# Fitting a nanobody to a charged face of a bacterial regulatory protein

The site on this bacterial regulatory protein poses a problem of mixed chemistry. Its loops and strands place aromatic and aliphatic side chains among polar and basic ones, while a helical stretch presents both positive and negative charges. A nanobody that covers this surface has to compensate for the water it strips from those polar groups.

Target sequence: MRQKLLHTGFSNYVLIDKIIAIMNSDSAPVKRMIINGKKDGNVLDVTHGRKTKSVIVLENRQLLLSAINTDKLAERISKELIVSREEEGKNV

Starting nanobody (VHH): QVQLQESGGGLVQAGGSLRLSCAVSGSVYYIDVMGWYRQAPGKQREFVASIASGGGTNYRDSVKGRFTISRDNAKNTVYLQMNSLKPEDTAVYYCNAEAWLKDDDDDEEDYWGQGTQVTVSS

Folding the sequences together gives this model.
Amino acid sequence: MRQKLLHTGFSNYVLIDKIIAIMNSDSAPVKRMIINGKKDGNVLDVTHGRKTKSVIVLENRQLLLSAINTDKLAERISKELIVSREEEGKNV
Amino acid sequence: QVQLQESGGGLVQAGGSLRLSCAVSGSVYYIDVMGWYRQAPGKQREFVASIASGGGTNYRDSVKGRFTISRDNAKNTVYLQMNSLKPEDTAVYYCNAEAWLKDDDDDEEDYWGQGTQVTVSS
Repeated sequence: MRQKLLHTGFSNYVLIDKIIAIMNSDSAPVKRMIINGKKDGNVLDVTHGRKTKSVIVLENRQLLLSAINTDKLAERISKELIVSREEEGKNV
Repeated sequence: QVQLQESGGGLVQAGGSLRLSCAVSGSVYYIDVMGWYRQAPGKQREFVASIASGGGTNYRDSVKGRFTISRDNAKNTVYLQMNSLKPEDTAVYYCNAEAWLKDDDDDEEDYWGQGTQVTVSS
């Protein structure tokens, strides 16, 4: 059984099957979620001082703050889920 | 500005080897991921291999065991050692760097080289 990992920046990884949601950090509701999460001690900040671009909601309800935008994270997820399975197909 | 300079492409017979290099220059704050993609005529660009600054690697399944990515962080240079080459490896290989610039810390951006042709004849 292969575990698939999402690189969230600065060599920090999360297990893809433990991700509930990936949200753009630009909206007021998401920014409020971050503020409330910080007050509750529920935030894992892995931005390394760069601007927060995304919020990754984990199964344990922790919020991981990443400096990688959501389009890039989605691209990284697609590489993890697709590339290793499709290369053997002749039907393409 | 950031520049990526690829080298090492060429023509090789099936079963042969090539080593690609790519150096990143310019006002870079942090190069988070370096990697290689390739595009054959009439096909979409596809991922080949990547390496994070901490050394974590990822490979397309069809190249595992044949290709090895490595990185020299001091030189901002990534390498792709390609062994046991097959005709289906024929493509333009593009170097990629996912990096923040010194003067613009808003988004990590993708930077690309101009590509180097790899042709594997049977």

All structures and outcomes described here are computed rather than measured. Residues are numbered sequentially along each chain, not by an antibody scheme.

In the starting model, the binder's CDR1 sets Y29 against target R50 and Y30 against target F10. In CDR3, W100 rests on target F10, R50, A67 and I68, and acidic residues pair with target K53, K72 and R76. CDR2 and the framework reach target S11 and the helical stretch.

Each candidate is made from the baseline, meaning the best design so far, and is compared with it.

## Y30R

Replacing Y30 in CDR1 with arginine is predicted to diminish binding. The tyrosine lies against target F10, whereas the arginine candidate yields no reliable model of the complex. A flexible, charged side chain is plausibly a poor substitute for a ring beside phenylalanine. The starting design remains the baseline.

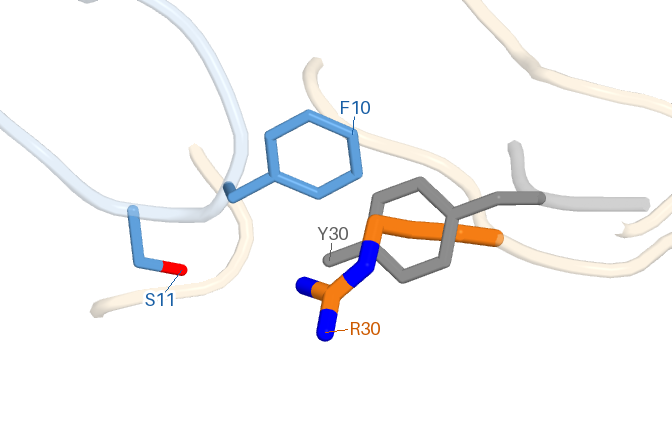
Y30R beside target F10 and S11, with the old side chain in gray, the new one in orange and target residues in blue. In every panel, a dashed line is a polar contact in that particular model; the text counts only contacts that most of the models share.

## D32H

D32H, also in CDR1, comes out behind in the prediction and is dropped. The aspartate contacts target G9, hydrogen-bonds to the F10 backbone and forms a salt bridge with R76. The histidine candidate cannot be placed with confidence, but a bulkier ring without the negative charge would probably struggle to reproduce those polar interactions.

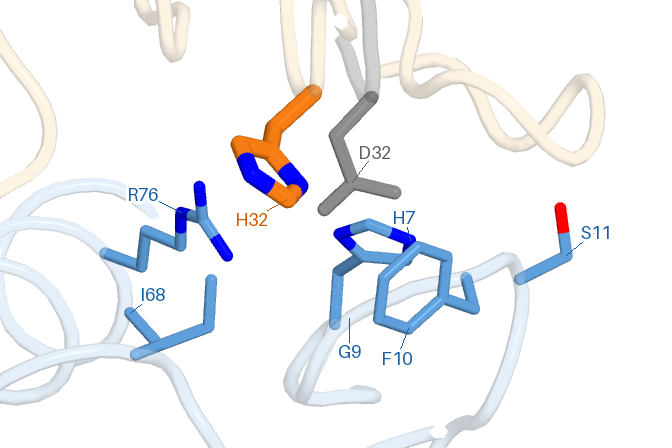
D32H among target H7, G9, F10 and R76.

## V33I/S53D

The calculation favors V33I/S53D. In CDR1, valine only grazes target H7 and R76, while the larger isoleucine settles against both. In CDR2, serine scarcely reaches target S11, whereas aspartate rests against it and hydrogen-bonds to H7 and S11. Binder D32 also gains contact with target H7. Better filling and new hydrogen bonds may both contribute, and the pair enters the baseline.

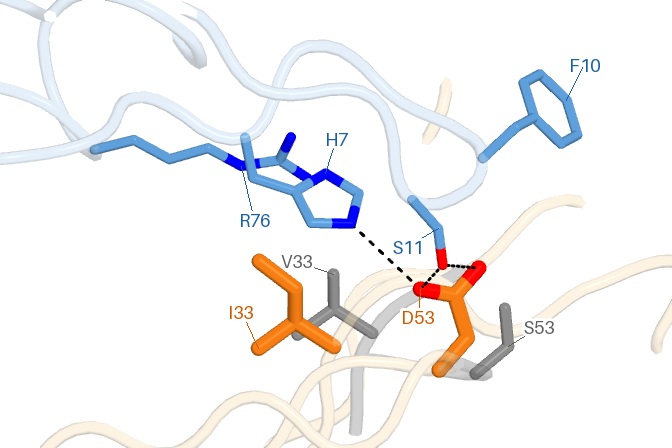
V33I and S53D with target H7, F10, S11 and R76.

## L101E/D104E

The CDR3 pair L101E/D104E leaves predicted binding about the same. Both positions merely brush target R50 before and after, so the glutamates apparently find no firm partner. Elsewhere, binder G54 loses its backbone hydrogen bond to target S11, and binder D61 loses contact with the similarly charged target E87. Neither replacement is kept.

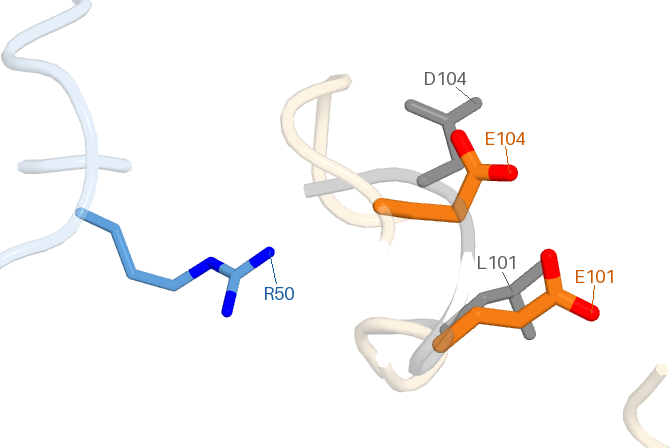
L101E and D104E near target R50.

## E98N/D106G

E98N/D106G is predicted to diminish binding sharply. In the baseline's CDR3, E98 forms salt bridges with target K72, R76 and K79, and D106 pairs with target K53. With both acids gone, no dependable binding arrangement emerges. Lost charge pairing is the likely cause, though the cost cannot be divided between the replacements. Both acids stay.

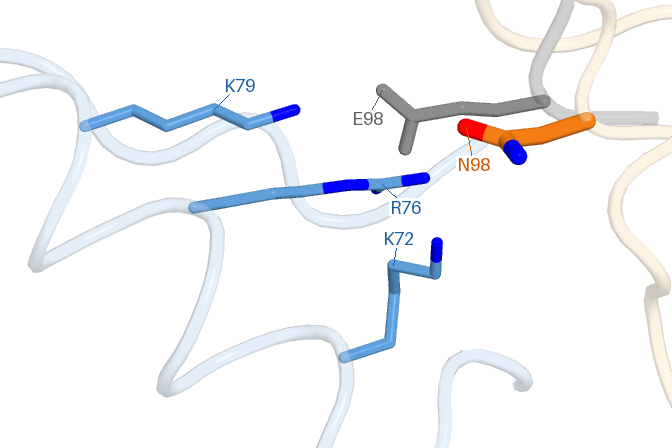
E98N facing target K72, R76 and K79.

## D32E/D53S

D32E/D53S comes out far behind in the prediction and is discarded. Binder D32 fits against target H7 and G9 and bonds to the F10 backbone, while binder D53 hydrogen-bonds to target H7 and S11. The new contacts are too uncertain to describe. Lengthening one acid while removing the other may disrupt a patch that depends on precise spacing.

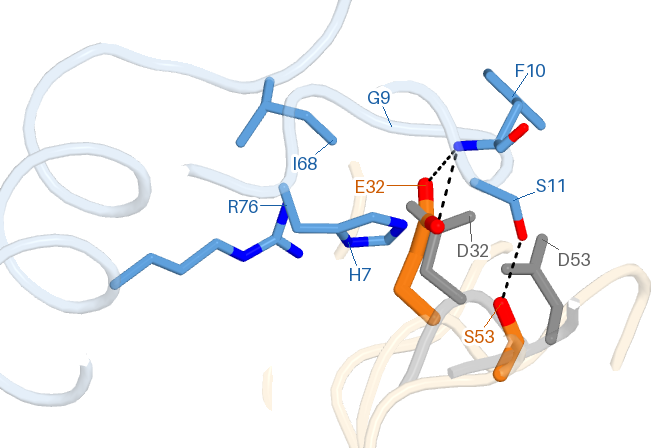
D32E and D53S with target H7, G9, F10 and S11.

## N58D

N58D in CDR2 is disfavored by the calculation. Asparagine hydrogen-bonds to target E80, but aspartate lacks its amide donor and puts a negative charge beside that acid. The hydrogen bond from binder Y37 to target K79 also disappears. Repulsion is a reasonable explanation, and the baseline is unchanged.

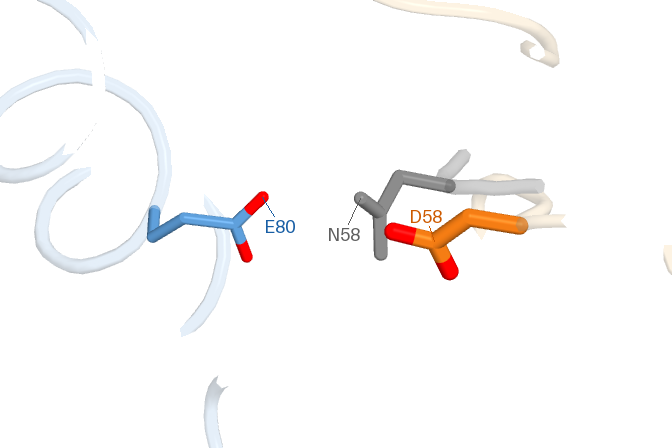
N58D next to target E80.

## Y30G/A52V

The calculation strongly disfavors Y30G/A52V. Glycine removes the ring that meets target F10, and valine adds branching in CDR2 where alanine lightly touches target H7 and Y13. The resulting complex is not modelled reliably. Lost aromatic contact, a looser CDR1 or crowding at binder position 52 could each matter, and neither replacement goes forward.

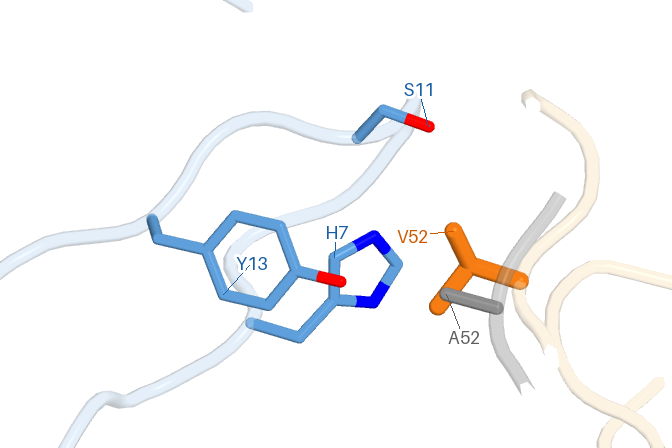
A52V near target H7, S11 and Y13.

## G56I/W100F

G56I/W100F is predicted to boost binding. Glycine in CDR2 has no consistent target contact, whereas isoleucine lies against target Y13. In CDR3, phenylalanine keeps the tryptophan's contacts with target F10, R50, A67 and I68. Binder D61 no longer rests on target E87. The added nonpolar contact is an attractive explanation, but neither replacement is tested alone. Both join the baseline.

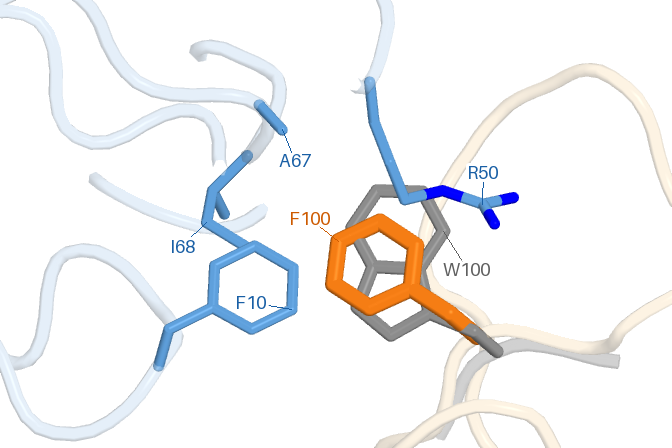
W100F among target F10, R50, A67 and I68.

## D110S

D110S in CDR3 comes out behind in the prediction. The aspartate forms a salt bridge with target K72 despite sitting near the acidic target E75. Serine removes that potential repulsion but offers K72 only a hydrogen bond, and binder E98 loses its own bridge to that lysine. The attraction seems to outweigh the repulsion here, so D110 stays.

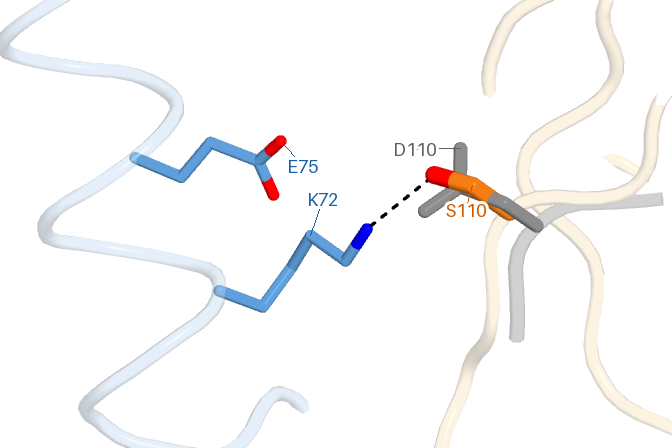
D110S with target K72 and E75.

## N58K

N58K is favored by the calculation and is carried forward. In the current baseline, asparagine only skims target E80 and V83, while lysine forms a salt bridge with E80. Binder D106 gains a backbone hydrogen bond to target R50, and binder F100 loses contact with target I68. Read alongside N58D, the result suggests that this position responds to charge complementarity with E80.

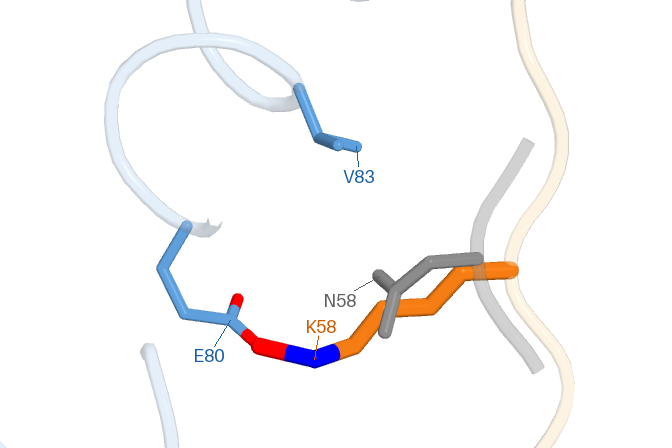
N58K beside target E80 and V83.

## Y30E

Y30E is predicted to diminish binding and is set aside. Glutamate still contacts target F10, as tyrosine does. Binder F100 regains target I68, and a backbone hydrogen bond to target R50 shifts from binder D104's neighbor D106 to D104 itself. With arginine and glutamate both disfavored at position 30, F10 probably prefers an uncharged, perhaps aromatic, partner.

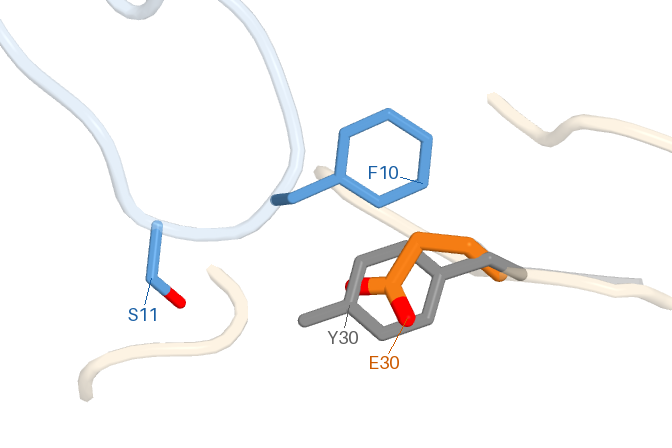
Y30E near target F10 and S11.

## L101D

L101D comes out about level with the baseline in the prediction. Either residue hydrogen-bonds to target R50 through its backbone, which may explain why the side chain matters little. Binder F100 and D107 gain contact with target I68 and K53, respectively, while binder E98 loses close packing with target K72 and binder D103 loses a backbone bond to R50. Leucine is retained.

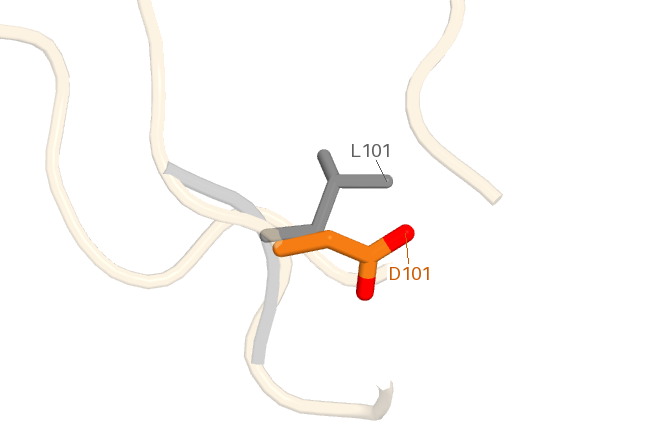
Close-up of L101D, with no target residue drawn.

## D53S

On its own, D53S is disfavored by the calculation. The binder's aspartate sits against target S11 and hydrogen-bonds to H7 and to both the side chain and backbone of S11. Serine keeps only a hydrogen bond to S11. This reversal isolates a benefit from the aspartate, probably its wider bonding network, and D53 stays.

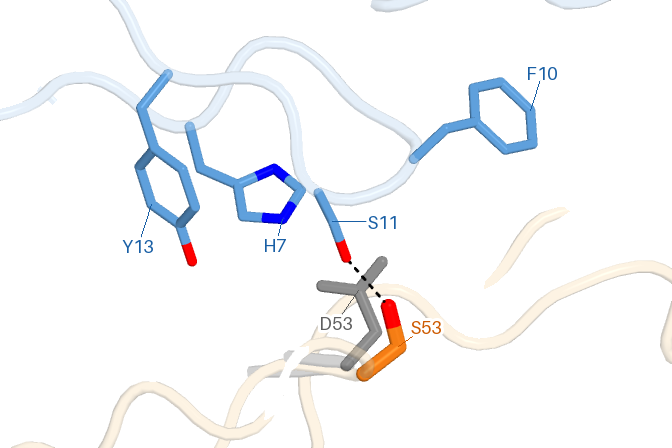
D53S among target H7, F10, S11 and Y13.

## Y29R/D105Y

Y29R/D105Y comes out behind in the prediction. Binder Y29 lies against target F10 and R50, whereas arginine brings a positive charge close to R50. In CDR3, D105 bonds through its backbone to target K53, but tyrosine there only grazes target R50. Other contacts shift in both directions. Repulsion and a less acidic CDR3 are both plausible costs, and the pair is dropped.

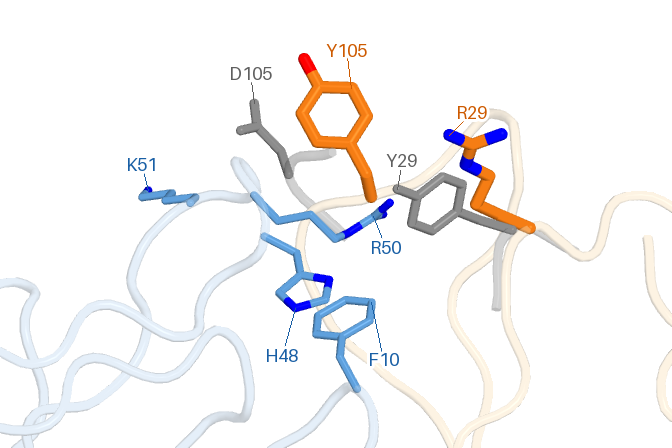
Y29R and D105Y with target F10, H48, R50 and K51.

## Y29F/D53N

Y29F/D53N is predicted to diminish binding. Phenylalanine preserves the tyrosine's contacts with target F10 and R50, and binder F100 regains target I68. Asparagine, however, loses the aspartate's hydrogen bonds to target H7 and S11 and hardly reaches S11. That loss is the likelier cause, given D53S, although Y29F is not isolated. The baseline stands.

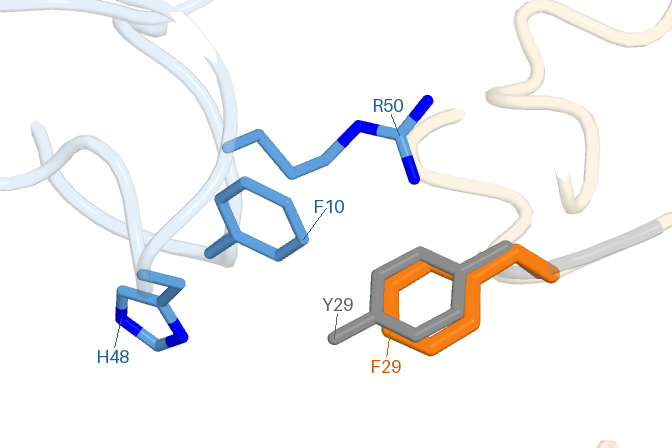
Y29F beside target F10, H48 and R50.

## I56Y/D107S

The calculation disfavors I56Y/D107S. Tyrosine makes only glancing contact with target Y13, where isoleucine fits closely. Serine at binder position 107 still touches target K53 and hydrogen-bonds to target N69, now including its backbone, but gives up the aspartate's salt bridge to K53. Binder D106 picks up a bridge to that lysine. Either replacement could be responsible, and neither is kept.

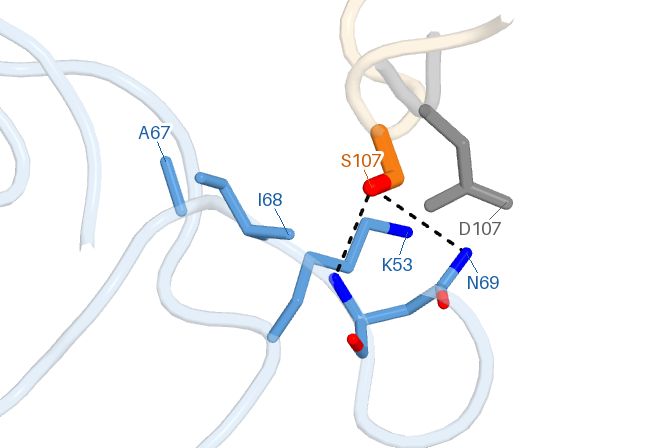
D107S with target K53, A67, I68 and N69.

## D32P/G54P

D32P/G54P falls far behind in the prediction and is rejected. Binder D32 contacts target H7 and G9 and bonds to the F10 backbone, while binder G54 just brushes target S11. The candidate has no trustworthy placement on the target. Proline removes the carboxylate at position 32 and restricts the backbone at both positions, so it may distort CDR1, CDR2 or both.

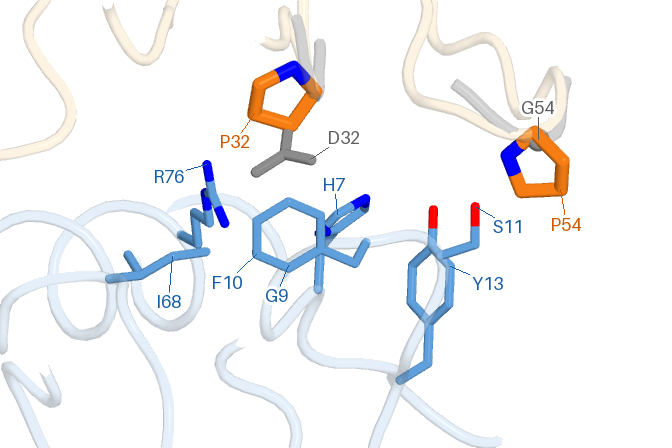
D32P and G54P near target H7, G9, F10 and S11.

## D53S/D105G

D53S/D105G is predicted to diminish binding and is not adopted. Serine again reduces the network at target H7 and S11 to a bond with S11, while glycine preserves the backbone bond from binder position 105 to target K53. Gains elsewhere, including a salt bridge from binder D61 to target K90, apparently do not compensate. D53S alone could account for the outcome.

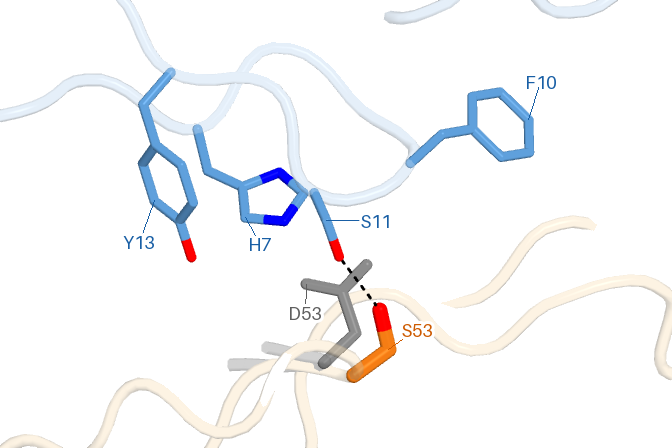
D53S beside target H7, F10, S11 and Y13.

## V33I/S53D/G56I/N58K/W100F

The best design overall carries these five replacements. It comes out far ahead of the starting nanobody in the prediction, and its interface is modelled with confidence.

Final sequence: QVQLQESGGGLVQAGGSLRLSCAVSGSVYYIDIMGWYRQAPGKQREFVASIADGGITKYRDSVKGRFTISRDNAKNTVYLQMNSLKPEDTAVYYCNAEAFLKDDDDDEEDYWGQGTQVTVSS

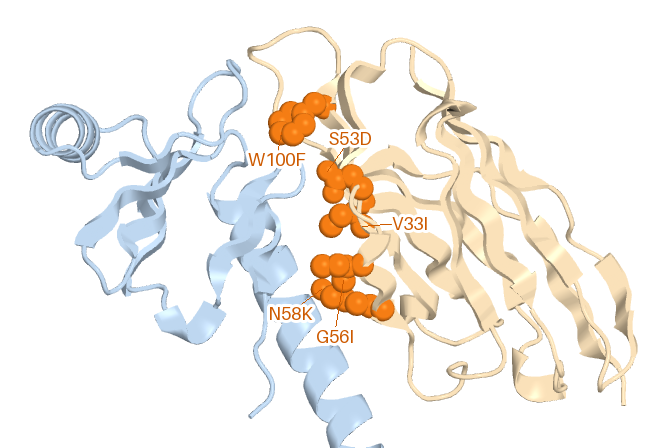
The final complex, with the target in pale blue, the binder in pale orange and side chains that differ from the start as orange spheres.

## What this target wants from a binder

Around target F10 and R50, the predictions favor designs with aromatic rings at binder positions 29, 30 and 100. Beside target H7, G9 and S11, they favor aspartates at binder positions 32 and 53, each supported by a single replacement. Isoleucines at binder positions 33 and 56 add nonpolar contact with target H7 and Y13, though their individual contributions are unresolved.

Elsewhere, the predictions favor matching charge locally. Binder E98, D107, E108 and D110 meet the basic surface formed by target K53, K72, R76 and K79, with the most direct evidence for D110. Opposite target E80, the preference reverses to lysine at binder position 58. Binder position 101, which interacts through its backbone, tolerates an acid without predicted gain.

The calculations argue against charged residues at binder position 30, an acid at 58 and serine at 53 or 110. Paired replacements also counsel caution with arginine at 29 and tyrosine at 56. The largest predicted losses come from removing E98 and D106 together, or from pairs that alter D32 or Y30 along with binder positions 52 to 54. The favored approach preserves that close CDR1 and CDR2 fit and keeps the CDR3 acids paired with the target's basic residues.